The target is a BrnT family toxin from Acidobacteriota, a member of a family of ribonucleases found in bacterial toxin–antitoxin systems. Its binding site spans strands, adjoining loops and parts of helices, and mixes hydrophobic side chains with many acidic ones. The binder is an antibody Fv. All structures here are models, and every stated effect on binding comes from computation rather than experiment.

Target sequence: MDNSNFDWDDANILHLAEHQVSPEEAEEVVLGDPMELQFAKSAQGEDRWEYLGETVPGRFLLVVISMRGEKVRVVTAYEPIRRLKLIYLRFRQETNERF

Starting Fv: VH: EVQLQESGPSLVKPSQTLSLTCSVTGDSMKVVIRSWIRKFPGNKLEYMGYIFNKISTSYHPSLKSRISITRDTSKNQYYLQLNSVTTEDTATYYCARTEESYWGQGTSVTVSS VL: DIVLTQSPATLSVTPGDSVSLSCRASQSVENYLHWYQQKSHESPRLLIKYASTRASGIPSRFSGSGSGTDFTLSINSVETEDFGMYFCQQLYYSPYTFGGGTKLEIK

Predicted starting complex, target first:
């Protein structure tokens, strides 16, 4: 199942809830071919990515993930400022024009 | 049943680019890490890197300047490109999804004049 | 990179012997450690996942233990089909490195 590749526990579920984001919304962004905003290693050395994307209904989110044993762990997710939404929309327009 | 199969040339000349394809069948998972691993003569395994979704990659530091892993989800394929090969890149190459123990059969690549 | 050191490099045993193979990590990988068997001309076969969980279809004579930096694969009563190479792999931090391997061979 697609959801079996995500590493959810009470800690990250509750953390996302502080930002009014459900696990399903974060998964929709990751699955929806998001724009990669940034890659970095965490303080402990793990790979981390920041994505900009939309949920299926169109809610715009920034989603931060890391990896745990080849599973995706959502570290945080939130609605970013409007400037980031404009950058994302420009990126999608430019990508579609190339293809 | 999930199956992975490597394809590509078995012989590549030094300084050329090695290009391999991994074809995936029976795997309906949308979010999964797709990996390339190679085994050198002498039974040494090297994890080369992975791709997550279409664009997010993580590579072995020693390969970072010359490796590319890409994916075409519409064809259920992902790819390895290794530039500027030398004889030290002679190995059996595997595509893999290791957490659930799916490995291709491996493809032997020789880099020689 | 996290370095995995396997020892011994070679184990020569008679069928029926029980053996232990060691994998030591250069830093803690918690339980993110897999064990593989690879016979000549075959792809690696997952034996143990997450340090101690047998993969599907693996005989109970195989078991894994350890956490952090020190891991052991045990084979109780080695059978003739068990001879070959054994590798550990960490999945804690990318690159998901492998150990140098232990060759299990007939005495």

Binder residues carry the prefix H: or L: for the heavy or light chain and are numbered sequentially along each, while target residues have no prefix. At the start, CDR-H2 lies across D47, W49, Y51 and M67, CDR-H3 hydrogen-bonds to E70, and the light chain meets the turns around G45 and G69. Each mutant is compared with the parent sequence, the best design up to that point.

With H:Y50E, predicted binding is much weaker. The CDR-H2 tyrosine donates a hydrogen bond to D47 and rests against M67, whereas glutamate makes no lasting contact. A carboxylate is probably a poor neighbor for both an aspartate and a methionine.

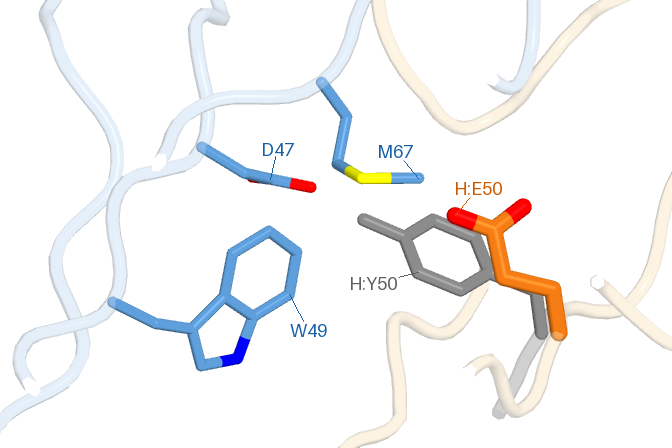
H:Y50E beside D47, W49 and M67, with the old side chain gray, the new one orange and target residues blue. In every panel, a dashed line is a polar contact in that particular model; some don't hold up in repeat predictions, and the text doesn't count them.

The CDR-L3 pair L:S94G/L:Y96D greatly reduces predicted binding. Both positions touch the target only lightly before and after, but the bond from H:Y50 to D47 disappears, as do heavy-chain contacts with Y51. Added acid near E70 or a looser loop could be responsible; the two swaps cannot be separated.

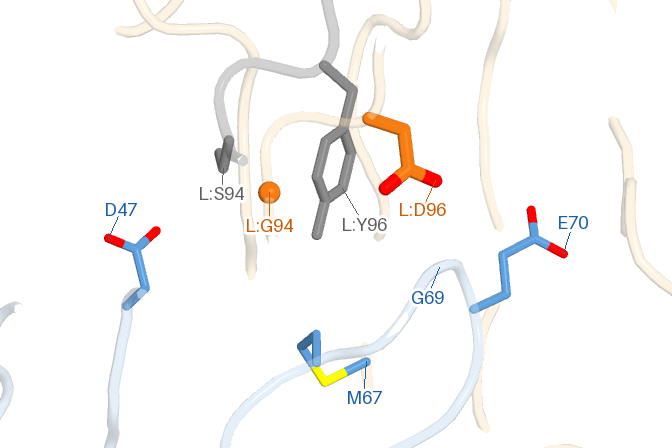
L:S94G/L:Y96D with D47, M67, G69 and E70.

H:F52L is expected to help. In CDR-H2, phenylalanine contacts V30, Y51, I65, M67 and V72, while leucine keeps only I65 and M67 and adds W49. H:N53 gains a hydrogen bond to the V30 backbone, and framework residue H:Y47 gains one to E70. The smaller side chain may let its neighbors settle more comfortably. This mutant becomes the parent sequence.

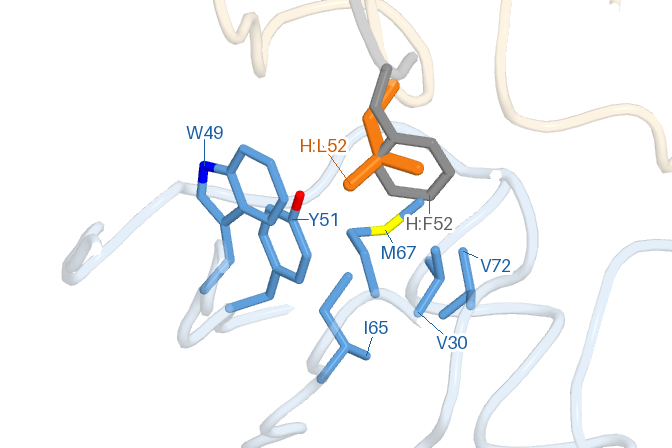
H:F52L among V30, W49, Y51, I65, M67 and V72.

H:V31N leaves predicted binding unchanged. In the current parent, this CDR-H1 valine only grazes N5 and L31, and asparagine is equally peripheral beside S4 and N5. The swap is not retained.

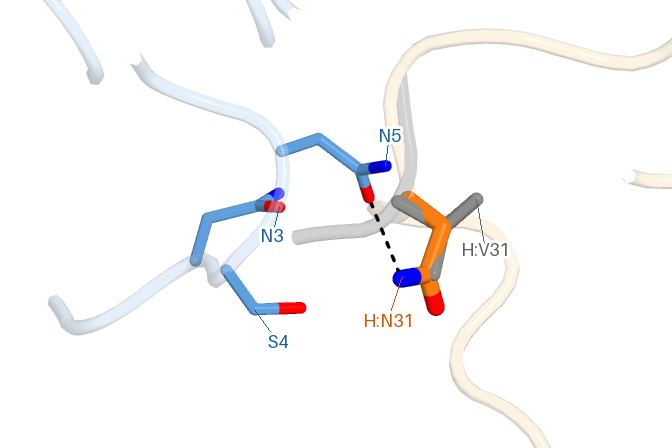
H:V31N near N3, S4 and N5.

H:K54R is predicted to be harmless. The CDR-H2 lysine has no persistent partner, and arginine forms a salt bridge with D33, while the H:V32 backbone gains a hydrogen bond to N5. An exposed ion pair may barely repay the cost of shedding water. The parent keeps lysine.

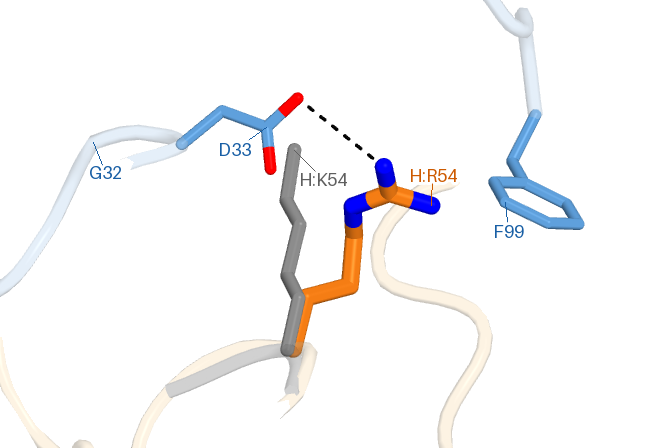
H:K54R with G32, D33 and F99.

For L:Y50F, predicted binding is about the same. The CDR-L2 tyrosine merely brushes K71 and phenylalanine loses even that contact, so the hydroxyl appears to contribute little. This swap is also set aside.

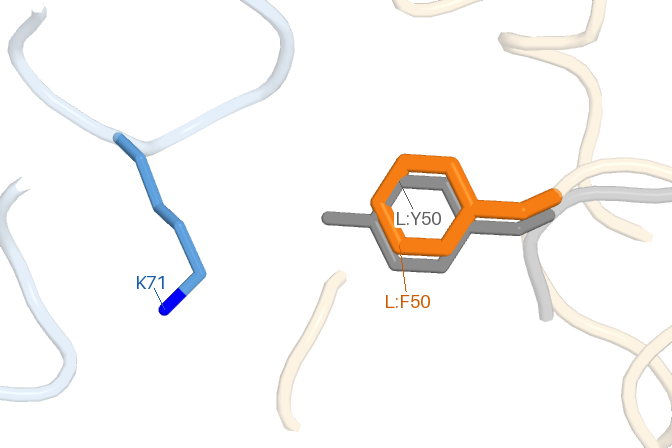
L:Y50F and K71.

H:I55R/L:Y93E is expected to be a stronger binder. In CDR-H2, isoleucine's contacts with P34 and E36 give way to an arginine salt bridge with D33. In CDR-L3, tyrosine lies along Q44, G45 and E46, while glutamate touches only G45. The H:V32 backbone also bonds to N5. Arginine plausibly suits its acidic surroundings, but a D33 bridge brought no gain from H:54, and neither swap is tested alone. Both enter the parent sequence.

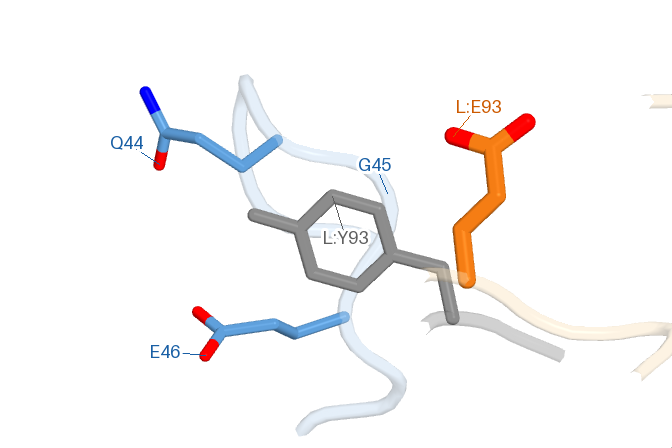
L:Y93E beside Q44, G45 and E46.

H:S56D is expected to hurt. This CDR-H2 serine hydrogen-bonds to E36 and Y51 next to W49. Aspartate preserves the Y51 bond but places a negative charge beside E36, probably turning an attraction into a repulsion. Serine stays.

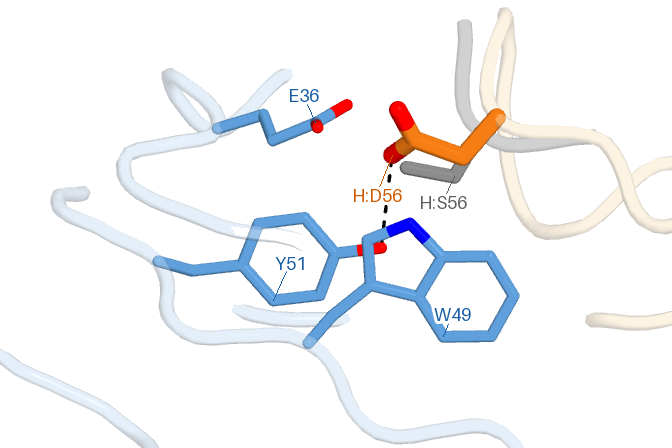
H:S56D with E36, W49 and Y51.

Predicted binding is unchanged by H:V32H/L:L91Y. Histidine in CDR-H1 bonds to N5 but gives up valine's hydrophobic contacts with F6, L31 and V72. Tyrosine in CDR-L3 touches G69 and E70, without the backbone bond that leucine makes to G69. H:E100 gains a salt bridge with K71 and H:S56 loses its bond to E36, so gains and losses may cancel. Neither swap is kept.

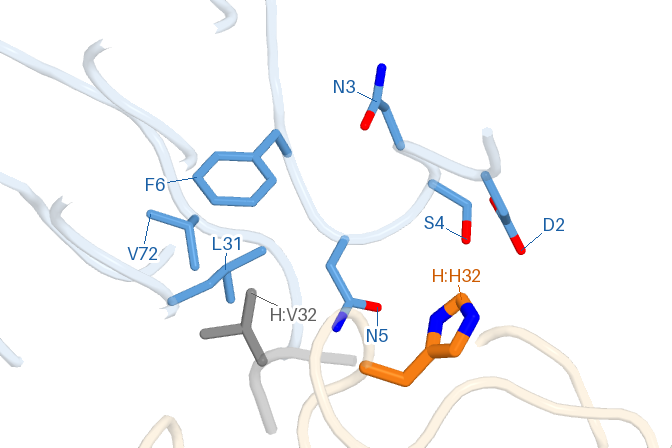
H:V32H beside target residues D2 to F6, L31 and V72.

H:V32A/H:E100K likewise makes little difference to predicted binding. Alanine retains the backbone bond to N5 and loses valine's side-chain contacts. In CDR-H3, a glutamate loosely near S4, N5 and K71 becomes a lysine resting on S4. Valine's packing seems dispensable here, unless the lysine compensates. The parent is unaltered.

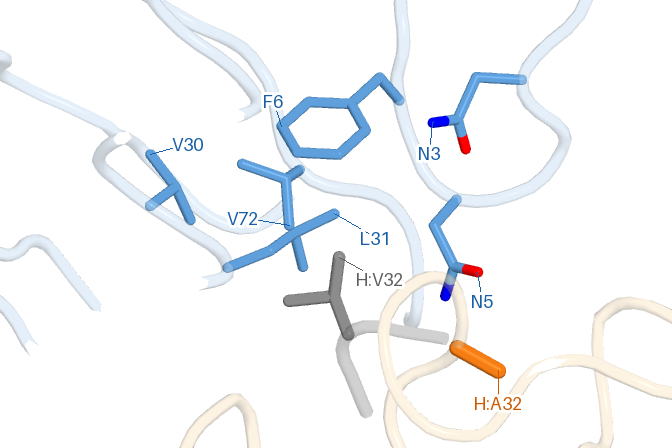
H:V32A with N3, N5, F6, V30, L31 and V72.

H:I33W reduces predicted binding. The CDR-H1 isoleucine lies against E70, and tryptophan adds a hydrogen bond to it and reaches M67. However, H:S35 and H:Y47 lose contacts with E70, and H:Y50 loses M67. The large ring seems to crowd its neighbors, and it is not adopted.

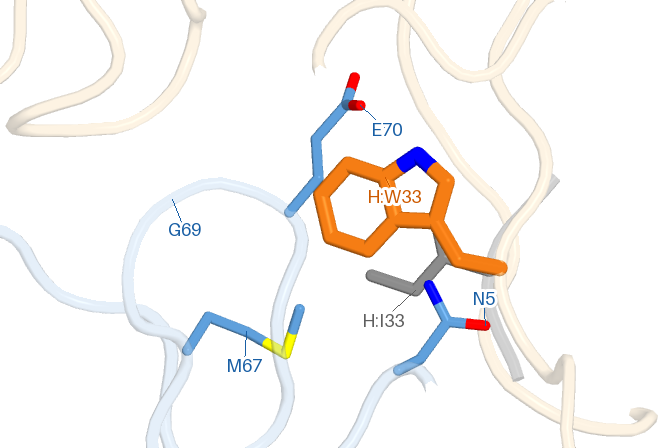
H:I33W with N5, M67, G69 and E70.

At the same position, H:I33L is predicted to be harmless. Leucine maintains the E70 contact and bonds to N5 through its backbone, consistent with a space suited to a medium aliphatic residue. With no clear gain, isoleucine remains.

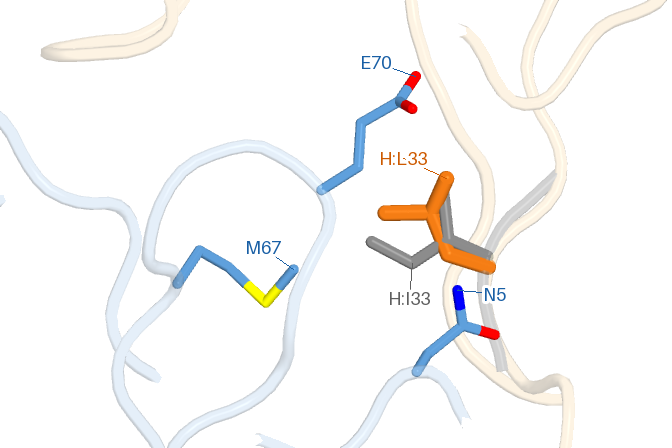
H:I33L near N5, M67 and E70.

H:S35D/H:S56N is expected to be a far weaker binder. The parent's serines hydrogen-bond to E70 and to E36 and Y51, respectively. The mutant is modelled in a different orientation, with aspartate pairing with R83 and asparagine skimming M35 and L37. An acid facing E70 could disfavor the original arrangement, although asparagine may share the blame. Both serines stay.

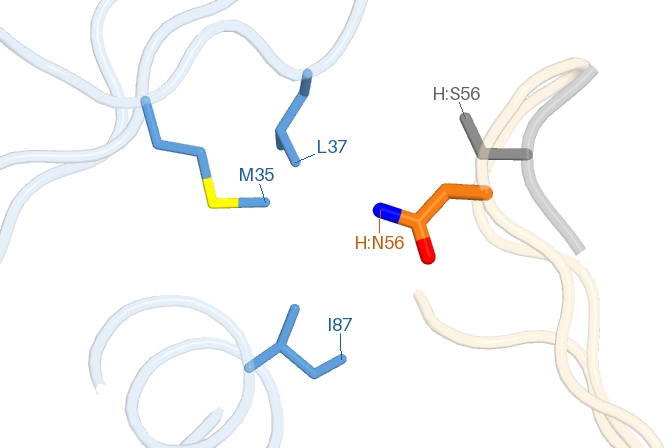
H:S56N with M35, L37 and I87, the old binder laid onto the new pose.

With L:L91F, predicted binding holds steady. Phenylalanine still lies against G69, although leucine's backbone bond to that residue is lost, along with the one from H:V32 to N5. The position evidently has room for a ring, but the parent keeps leucine.

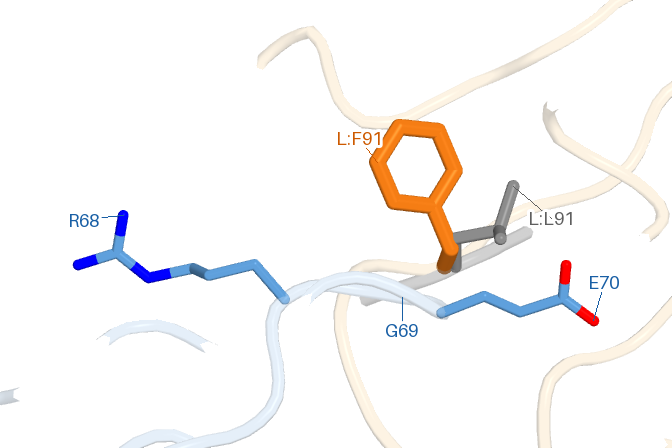
L:L91F beside R68, G69 and E70.

L:Y32I/L:L91R is predicted to be harmful. In CDR-L1, tyrosine's contact with R68 is exchanged for an isoleucine contact with G69. Arginine retains the G69 backbone bond and touches E70 without forming a salt bridge, while H:I33 and H:S35 lose hold of E70. Either the missing ring or a poorly paired charge could explain the decline, and neither swap is carried forward.

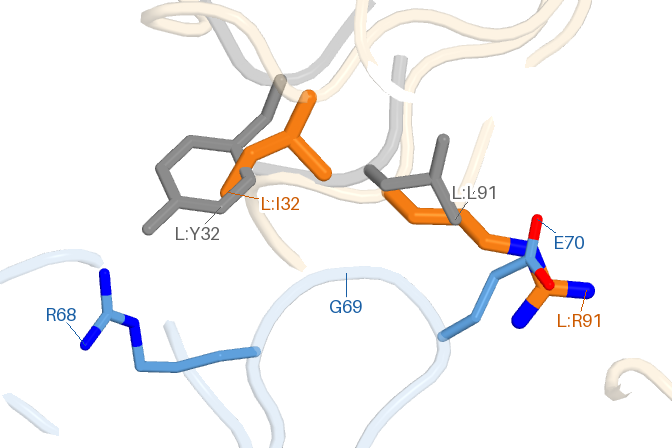
L:Y32I/L:L91R with R68, G69 and E70.

Predicted binding falls sharply with H:V32L/H:Y50R. Leucine keeps the N5 backbone bond and stays against L31 and V72, trading F6 for V30. Arginine forms a salt bridge with D47 and still touches M67, but lacks tyrosine's contact with W49. Since H:32 has tolerated other residues and H:Y50E also fared badly, loss of the tyrosine is the likelier cause, though it is not isolated. The pair is dropped.

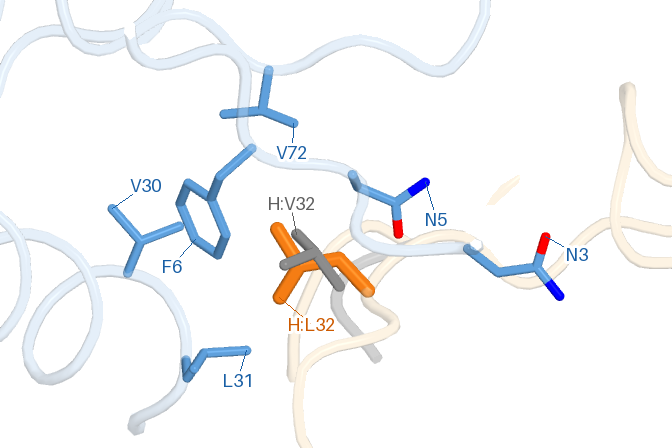
H:V32L among N3, N5, F6, V30, L31 and V72.

L:Y96W improves predicted binding. In the current parent, this CDR-L3 tyrosine contacts G69 and E70 and bonds to the G69 backbone. Tryptophan gives up that bond but extends to M67, and L:S94 gains a backbone bond with G45. Broader nonpolar coverage appears to outweigh the losses, which include the bond from H:S35 to E70. The swap is kept.

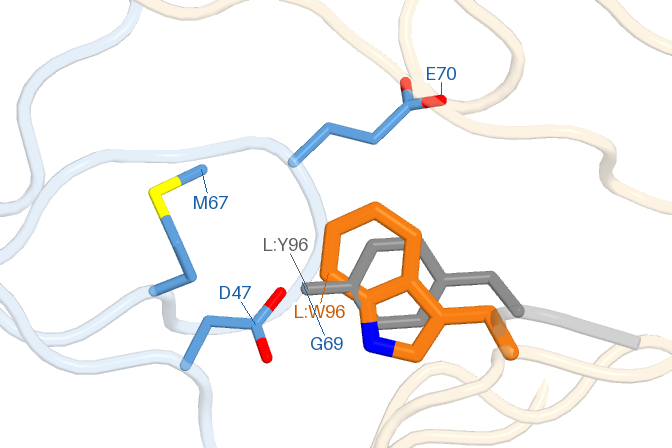
L:Y96W with D47, M67, G69 and E70.

The best design overall is therefore H:F52L/H:I55R/L:Y93E/L:Y96W. Its predicted binding is much stronger than that of the starting Fv, and its interface is modelled with confidence.

Final Fv: VH: EVQLQESGPSLVKPSQTLSLTCSVTGDSMKVVIRSWIRKFPGNKLEYMGYILNKRSTSYHPSLKSRISITRDTSKNQYYLQLNSVTTEDTATYYCARTEESYWGQGTSVTVSS VL: DIVLTQSPATLSVTPGDSVSLSCRASQSVENYLHWYQQKSHESPRLLIKYASTRASGIPSRFSGSGSGTDFTLSINSVETEDFGMYFCQQLYESPWTFGGGTKLEIK

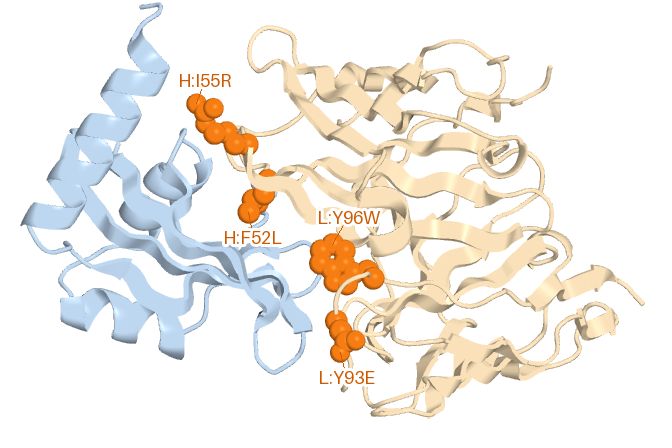
The final complex, with the target pale blue, the binder pale orange and side chains that differ from the start as orange spheres.

The predictions favor a binder that covers the hydrophobic surface around W49 and M67 while offering hydrogen bonds to the surrounding acids. This means tyrosine at H:50, which also bonds to D47, leucine rather than phenylalanine at H:52, and tryptophan at L:96. Serine suits H:56, between E36 and Y51. E70 is held by H:Y47, H:T98 and H:E99, with a medium aliphatic residue alongside at H:33. Arginine at H:55, facing D33, and glutamate at L:93 are favored as a pair, while H:31, H:54 and L:50 are indifferent to the swaps tried.

The models argue against new acidic side chains facing E36, D47 or E70, against a bulky ring at H:33, and against replacing H:Y50 with either charge. An added salt bridge or hydrogen bond is not enough on its own to improve predicted binding, and fit with the neighboring side chains appears to matter more.